# Editing a nanobody against a DUF3168 domain-containing protein

Target, a DUF3168 domain-containing protein from Pumilibacteraceae: MKDICQAVYEYLCSRKEITARVKDRIYPIILPQSAPLPAIVYAPVLANYDSALQGDTGYVRQTVQFVSHDTTYKKTRELSRLIKKALQDYKGDMCGLNIQAVFIKSDYEYNGNTALKFDTEEYMSSIEFEIHFNEK

Starting nanobody (both chains numbered sequentially): QVQLQESGGGLVQAGGSLRLSCVASGRTLEDYADVWFRQAPGKERKFVAAIFGELIIYAESVKGRFTISRDNAKNTVHLQMNSLKPEDTAVYYCHSADKNGDEDYWGKGTQVTVSS

Folding the sequences together gives this model.
Amino acid sequence: MKDICQAVYEYLCSRKEITARVKDRIYPIILPQSAPLPAIVYAPVLANYDSALQGDTGYVRQTVQFVSHDTTYKKTRELSRLIKKALQDYKGDMCGLNIQAVFIKSDYEYNGNTALKFDTEEYMSSIEFEIHFNEK
Amino acid sequence: QVQLQESGGGLVQAGGSLRLSCVASGRTLEDYADVWFRQAPGKERKFVAAIFGELIIYAESVKGRFTISRDNAKNTVHLQMNSLKPEDTAVYYCHSADKNGDEDYWGKGTQVTVSS
Repeated sequence: MKDICQAVYEYLCSRKEITARVKDRIYPIILPQSAPLPAIVYAPVLANYDSALQGDTGYVRQTVQFVSHDTTYKKTRELSRLIKKALQDYKGDMCGLNIQAVFIKSDYEYNGNTALKFDTEEYMSSIEFEIHFNEK
Repeated sequence: QVQLQESGGGLVQAGGSLRLSCVASGRTLEDYADVWFRQAPGKERKFVAAIFGELIIYAESVKGRFTISRDNAKNTVHLQMNSLKPEDTAVYYCHSADKNGDEDYWGKGTQVTVSS
């Protein structure tokens, strides 16, 4: 069974509007030290399985967080908007998974005010999506 | 103090296999995300594969050829690399970050060279 995190990673890598900004800088879990910007980090938040239909149906509700990193607030929000546009209301095949629904759970921003991170100002914008899909 | 040490690199012919290991000391692997990166000369460090709990993710360029795994009893993360190509030539780095993202650590790297 293909993991939803692998699927969203591959899907974002296929989007020209996203790769024009970040190239292949789409990282799982945490932004590595000294990573060039702009970049996207993604991570699973929770895994839910729908078992209400007379047993395990293989229906999964997984929240995935996407954090956009860039050097200004505006660029960071623009990258998050591209992610939102690519994923919001998505339905159908995504890299071998059958996506049933995608809902935005949260959308918020952070100032990068620590001098230790890349020795420059960094801005972050976070979107969480609840993705509903069937496991094979 | 967390320390990571990679091993298993070397010279191999195209189509061959190598198994990399990353031994962690100073913590248990269960609470950390472990990631392999690689860096070719003159290029930026690139994601290869990650393992965190049951989550496993591969870069598209290695999917189907590389397998990441954990041995929690030995605090070791492995990268089995099959069907190696010259473009896989790089220094491979082990990276570990705690589940809260507060700390991250790098190994010193191990050279993998794939000859045509």

Every structure and binding outcome described here was predicted by computation, not measured.

## Round 1: I57K

The binder's I57, in CDR2, rested against target C5 and Y42. The binder carrying I57K underperformed the starting design in predicted binding. No reliable pose emerged, but putting a charge against that largely nonpolar patch was probably costly. Isoleucine stayed.

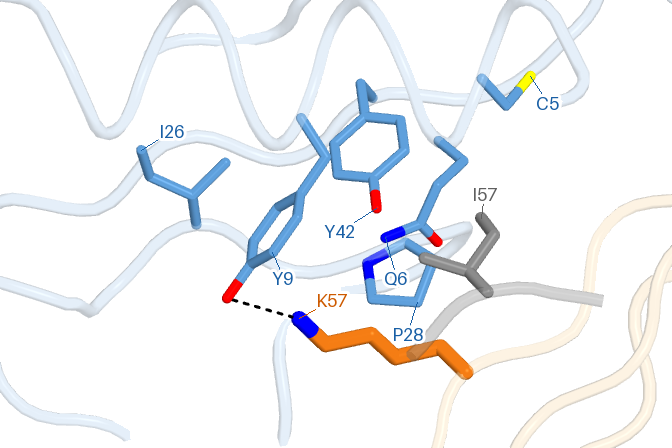
I57K, with the old side chain gray, the new one orange, and target residues including C5, Y9 and Y42 blue. Here and below, any dashes link polar atoms that lie close in one sampled model; the text counts only contacts that most of the models share.

## Round 2: A50M/A97V/D104F

The binder's A50 in CDR2 touched target P28, while A97 and D104 in CDR3 touched target I30 and Q33, respectively. With A50M/A97V/D104F introduced, the prediction was looser binding. The complex could not be modelled confidently. Three larger side chains may have crowded this stretch of the target, but none could be singled out, and none was kept.

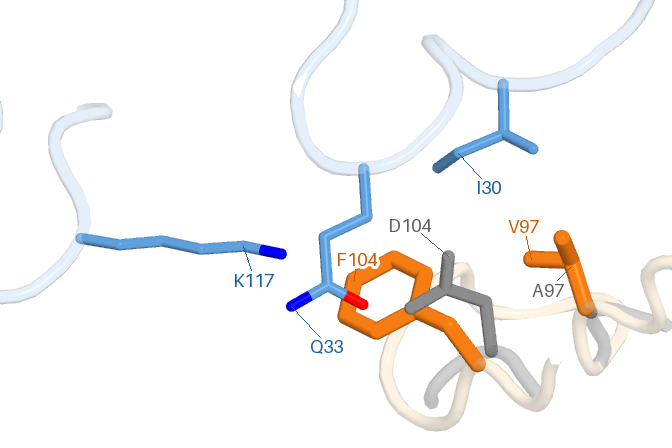
D104F and A97V with target I30, Q33 and K117.

## Round 3: G53L/I56L/A59R

In the binder's CDR2, G53 had no consistent partner, I56 grazed target Q6, and A59 grazed target Y9. All told, the G53L/I56L/A59R variant was predicted to bind far more strongly, and it became the best design so far.

Binder L53 now lay against target Y49, R59 formed a salt bridge with target D24, and the unchanged F52 picked up target L46. L56 remained peripheral. The added nonpolar contact and the charge pair were both plausible contributors, though their shares could not be separated.

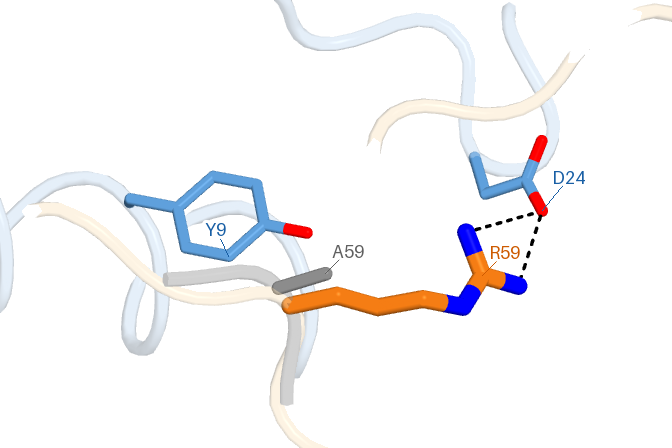
A59R with target Y9 and D24.

## Round 4: L55F

The binder's L55, in CDR2, sat against target C5 and P44. The design carrying L55F outperformed the best design so far in modelled binding and replaced it.

Phenylalanine kept both partners, while binder F52 gained target P44 and binder L53 gained target L46. The broader ring probably filled this surface better and settled the neighbouring loop. The gain came despite binder E44 lying near the like-charged target D24.

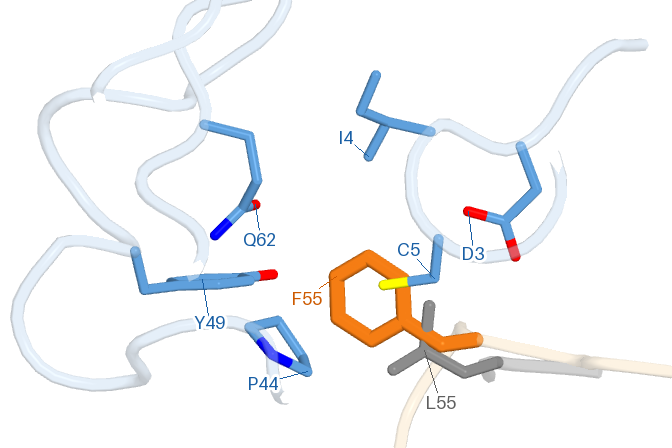
L55F with target residues including C5, P44 and Y49.

## Round 5: A97M

The binder's A97 touched target I30 from CDR3. Introducing A97M gave looser predicted binding, so alanine stayed.

Methionine reached target I29 as well as I30. Binder F37 and H95 also gained I30, and binder Y32 met target L46. However, binder F37 lost target Y27, I57 lost target Y42, and D104 lost its hydrogen bond to the target Q33 backbone. The longer side chain seemed to shift the binder, trading good contacts for poorer ones.

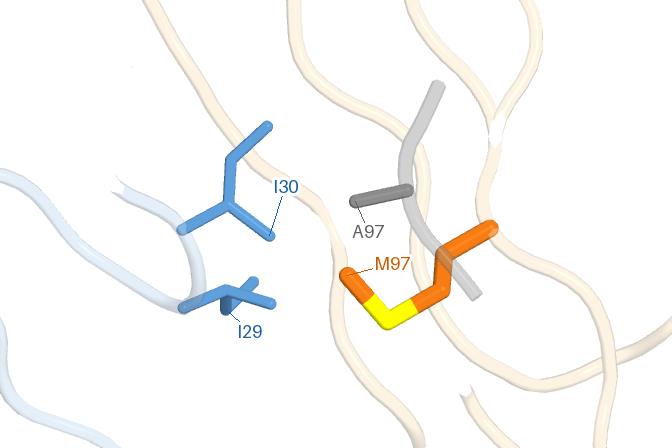
A97M with target I29 and I30.

## Round 6: A50M/L56D/A97Y

Binder A50 and A97 touched target P28 and I30, and the backbone of L56 was now hydrogen-bonded to target D3. Overall, the A50M/L56D/A97Y variant was computed to bind far more weakly and was dropped.

M50 and Y97 each added target I29, while D56 only brushed target K2 and Q6. Binder F52 lost target P44, and D104 again lost its bond to the target Q33 backbone. Crowding was a plausible cause, as was placing an acid near target D3.

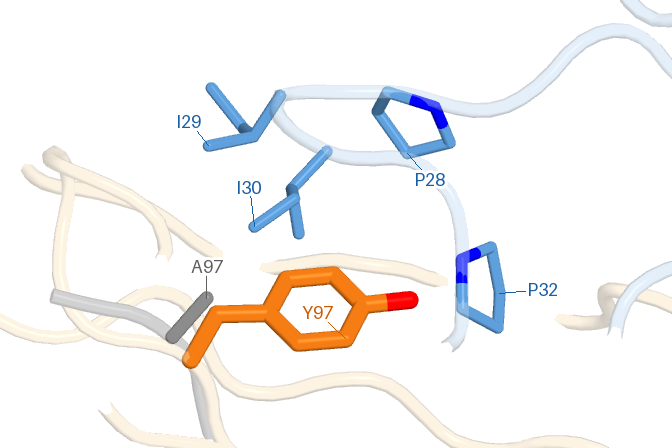
A97Y with target P28, I29, I30 and P32.

## Round 7: D104H

The binder's D104 lay against target Q33, making hydrogen bonds that involved both backbone and side chains. With D104H, the binder fell short of the best design so far in predicted binding. Histidine instead touched and hydrogen-bonded to target K117, and binder I57 lost target Q6. The new bond apparently did not make up for the Q33 network, and aspartate stayed.

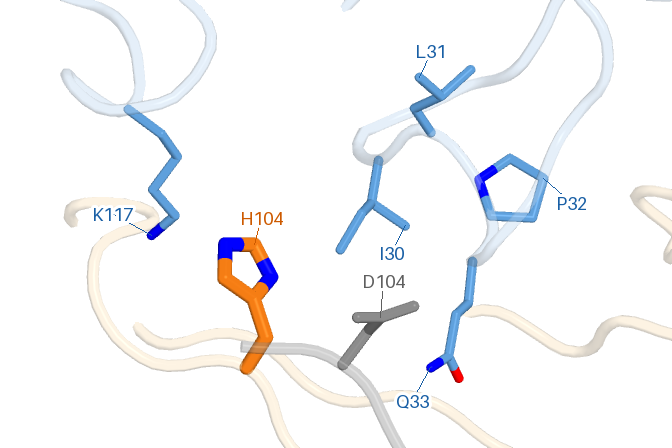
D104H with target residues including Q33 and K117.

## Round 8: I57L/D102L/E103Q

Binder I57 nestled among target C5, Q6, Y9 and Y42, while D102 and E103 in CDR3 skimmed target I30. Once I57L/D102L/E103Q was introduced, modelled binding loosened, and the edits were discarded.

L57 exchanged target Y9 for P28, and neither new CDR3 residue held a contact. Isoleucine's branching may have fitted better, although removing two negative charges could also have mattered.

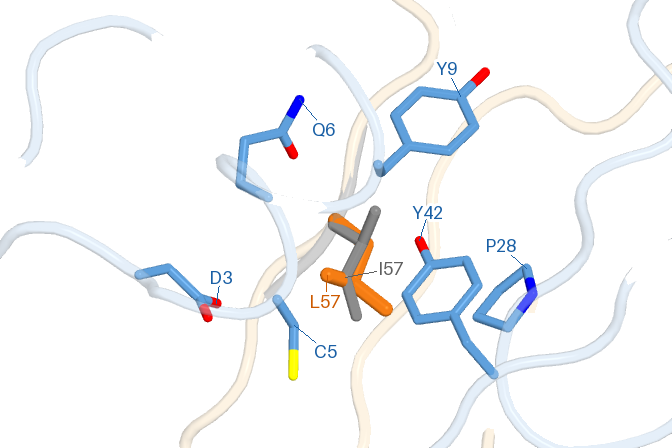
I57L with target residues including C5, Y9, P28 and Y42.

## Round 9: F55Y

The binder's F55 covered target C5 and P44. On balance, the F55Y variant was predicted to bind about as well, and phenylalanine stayed. Tyrosine kept both partners, touched target M1 and hydrogen-bonded to target Q62, while binder I57 lost target Y42. The hydroxyl's new bond may only have repaid the cost of shedding water.

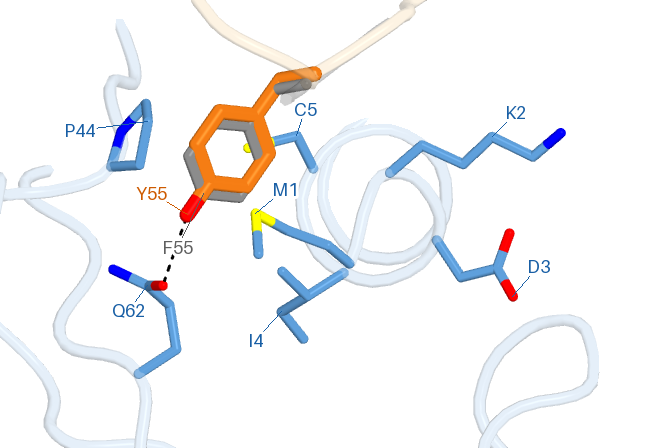
F55Y with target residues including M1, C5, P44 and Q62.

## Round 10: L53F/K99G/E103A

Binder L53 leaned on target L46. In CDR3, K99 had no regular partner and E103 scarcely reached target I30. The binder carrying L53F/K99G/E103A roughly matched the best design so far in computed binding and was not adopted.

F53 kept target L46, and G99 and A103 made no lasting contact. Either nonpolar side chain seemed adequate at 53, and the two charges seemed dispensable, unless opposing effects cancelled.

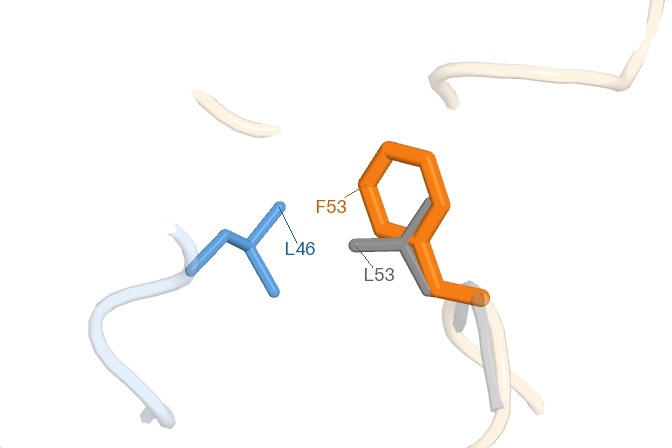
L53F with target L46.

## Round 11: F55S/L56T/R59A

Binder F55 lay on target C5 and P44, the L56 backbone bonded to target D3, and R59 paired with target D24. Introducing F55S/L56T/R59A made predicted binding far looser, and the edits were rejected. There was no trustworthy pose to inspect, but removing the aromatic ring and the salt-bridging arginine together was a likely explanation.

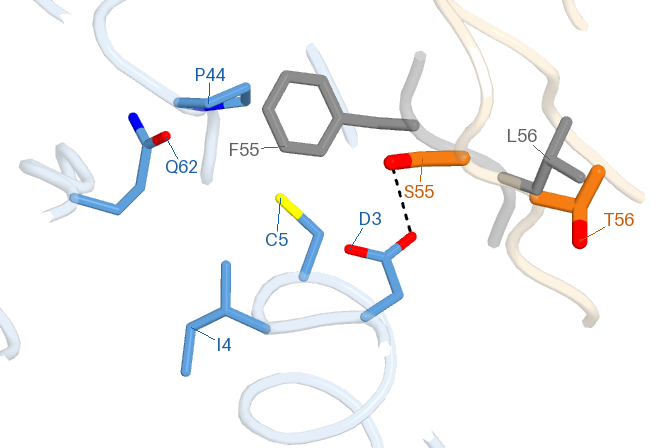
F55S and L56T with target residues including D3, C5 and P44.

## Round 12: A33L

The binder's A33, in CDR1, touched target I29. All told, the A33L variant was predicted to bind more strongly and became the best design so far.

Leucine spanned target I29 and I30, although binder F52 lost target P44 and I57 lost target Y42. There was apparently room here for a larger aliphatic side chain to cover the target loop's two isoleucines.

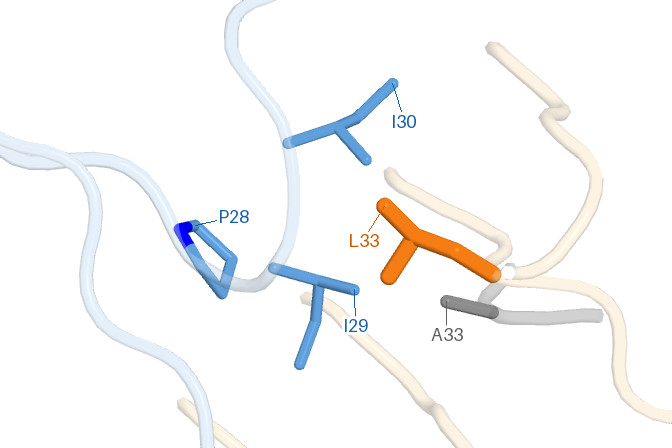
A33L with target P28, I29 and I30.

## Round 13: L56W

In this design, binder L56 only grazed target Q6. The binder carrying L56W fell far behind the best design so far in predicted binding, so leucine stayed. No dependable pose was found, and leucine's slight contact did not explain so large a loss. The bulky indole might have disturbed the shape of CDR2.

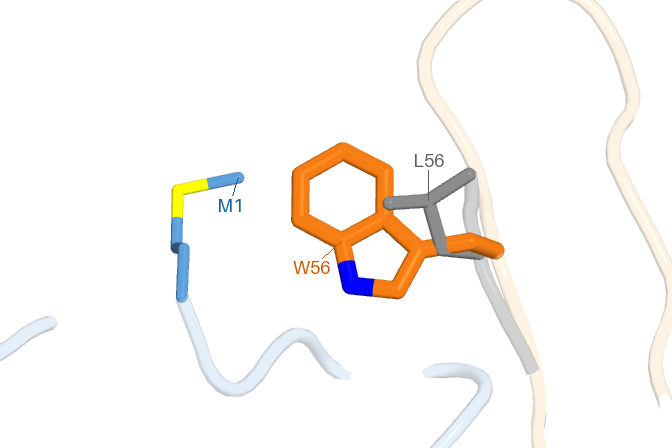
L56W with target M1.

## Round 14: L53H/E54L/F55Y

Binder L53 touched target L46, E54 brushed the target's Y49 and L53, and F55 covered target C5, P44 and Y49. With L53H/E54L/F55Y introduced, modelled binding was far looser, and nothing was carried forward.

Neither H53 nor L54 held a contact. Y55 bonded to target Q62 and kept C5 and P44 but not Y49, and binder E44 lost target P36. Since F55Y alone had been neutral in an earlier design, suspicion fell on the other two edits, particularly the loss of nonpolar contact at binder position 53.

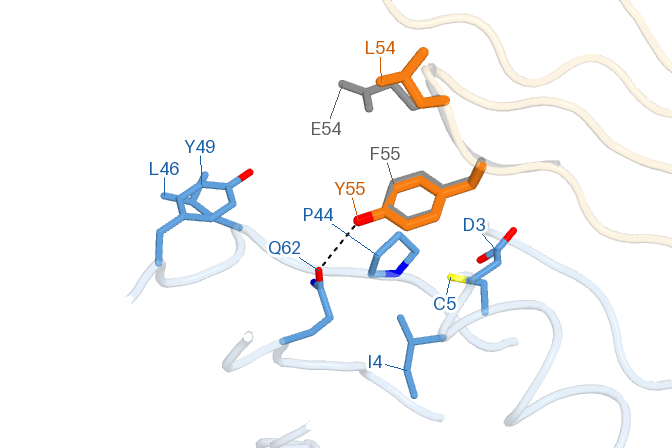
F55Y and E54L with target residues including C5, P44, Y49 and Q62.

## Round 15: L33F

The binder's L33 bridged target I29 and I30. Overall, the L33F variant was computed to bind more weakly, and leucine stayed.

Phenylalanine kept target I29 but traded I30 for L46. Binder I57 regained target Y42, while D104 gained target I30 and lost its bond to the target Q33 backbone. The rigid ring probably fitted the isoleucine pair less well.

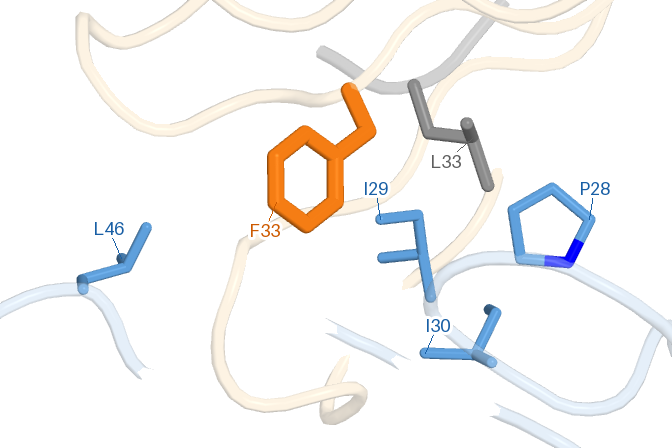
L33F with target P28, I29, I30 and L46.

## Round 16: L56I

Binder L56 made only glancing contact with target Q6, and L56I restored the starting residue. This binder about matched the best design so far in predicted binding, so leucine remained. Isoleucine merely skimmed target K2 and Q6, suggesting that round 3 owed its gain mainly to G53L, A59R or both.

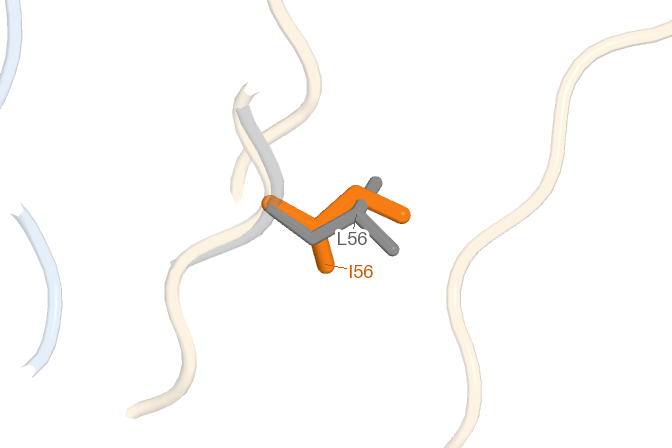
L56I, with no target residue near enough to be drawn.

## The best design and what the predictions favored

The overall best design carried A33L/G53L/L55F/I56L/A59R. Its interface was modelled confidently, and its predicted binding was far better than that of the start.

Final sequence: QVQLQESGGGLVQAGGSLRLSCVASGRTLEDYLDVWFRQAPGKERKFVAAIFLEFLIYRESVKGRFTISRDNAKNTVHLQMNSLKPEDTAVYYCHSADKNGDEDYWGKGTQVTVSS

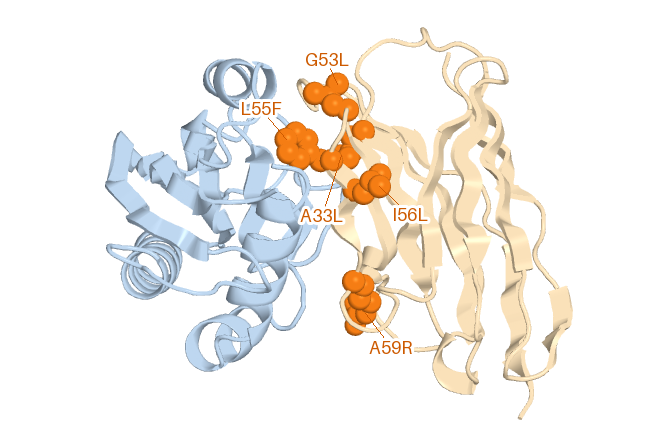
The final complex, with the target pale blue, the binder pale orange, and side chains that differ from the start as orange spheres.

The predictions favored well-fitted nonpolar side chains in CDR1 and CDR2. On the binder, that meant leucine at 33 for target I29 and I30, leucine or perhaps phenylalanine at 53 for target L46, an aromatic ring at 55 for target C5 and P44, and isoleucine at 57 for target C5 and Y9. Among polar residues, they favored aspartate at 104 for target Q33 and probably arginine at 59 for target D24, though the arginine was never tested alone.

Unedited framework residues also carried the modelled interface. Binder F37, F47 and W106 covered target Y9, Y27, P28 and P32, while binder E44, K46 and K63 formed salt bridges with target R25, D24 and E10, respectively.

The predictions disfavored lysine at binder position 57, tryptophan at 56, phenylalanine at 33, histidine at 104 and added bulk at 97. Methionine at 50, histidine at 53 and serine at 55 also appeared in poorer designs, but only alongside other edits. Extra contacts alone did not ensure better predicted binding: a larger side chain seemed to help only where the target left room for it.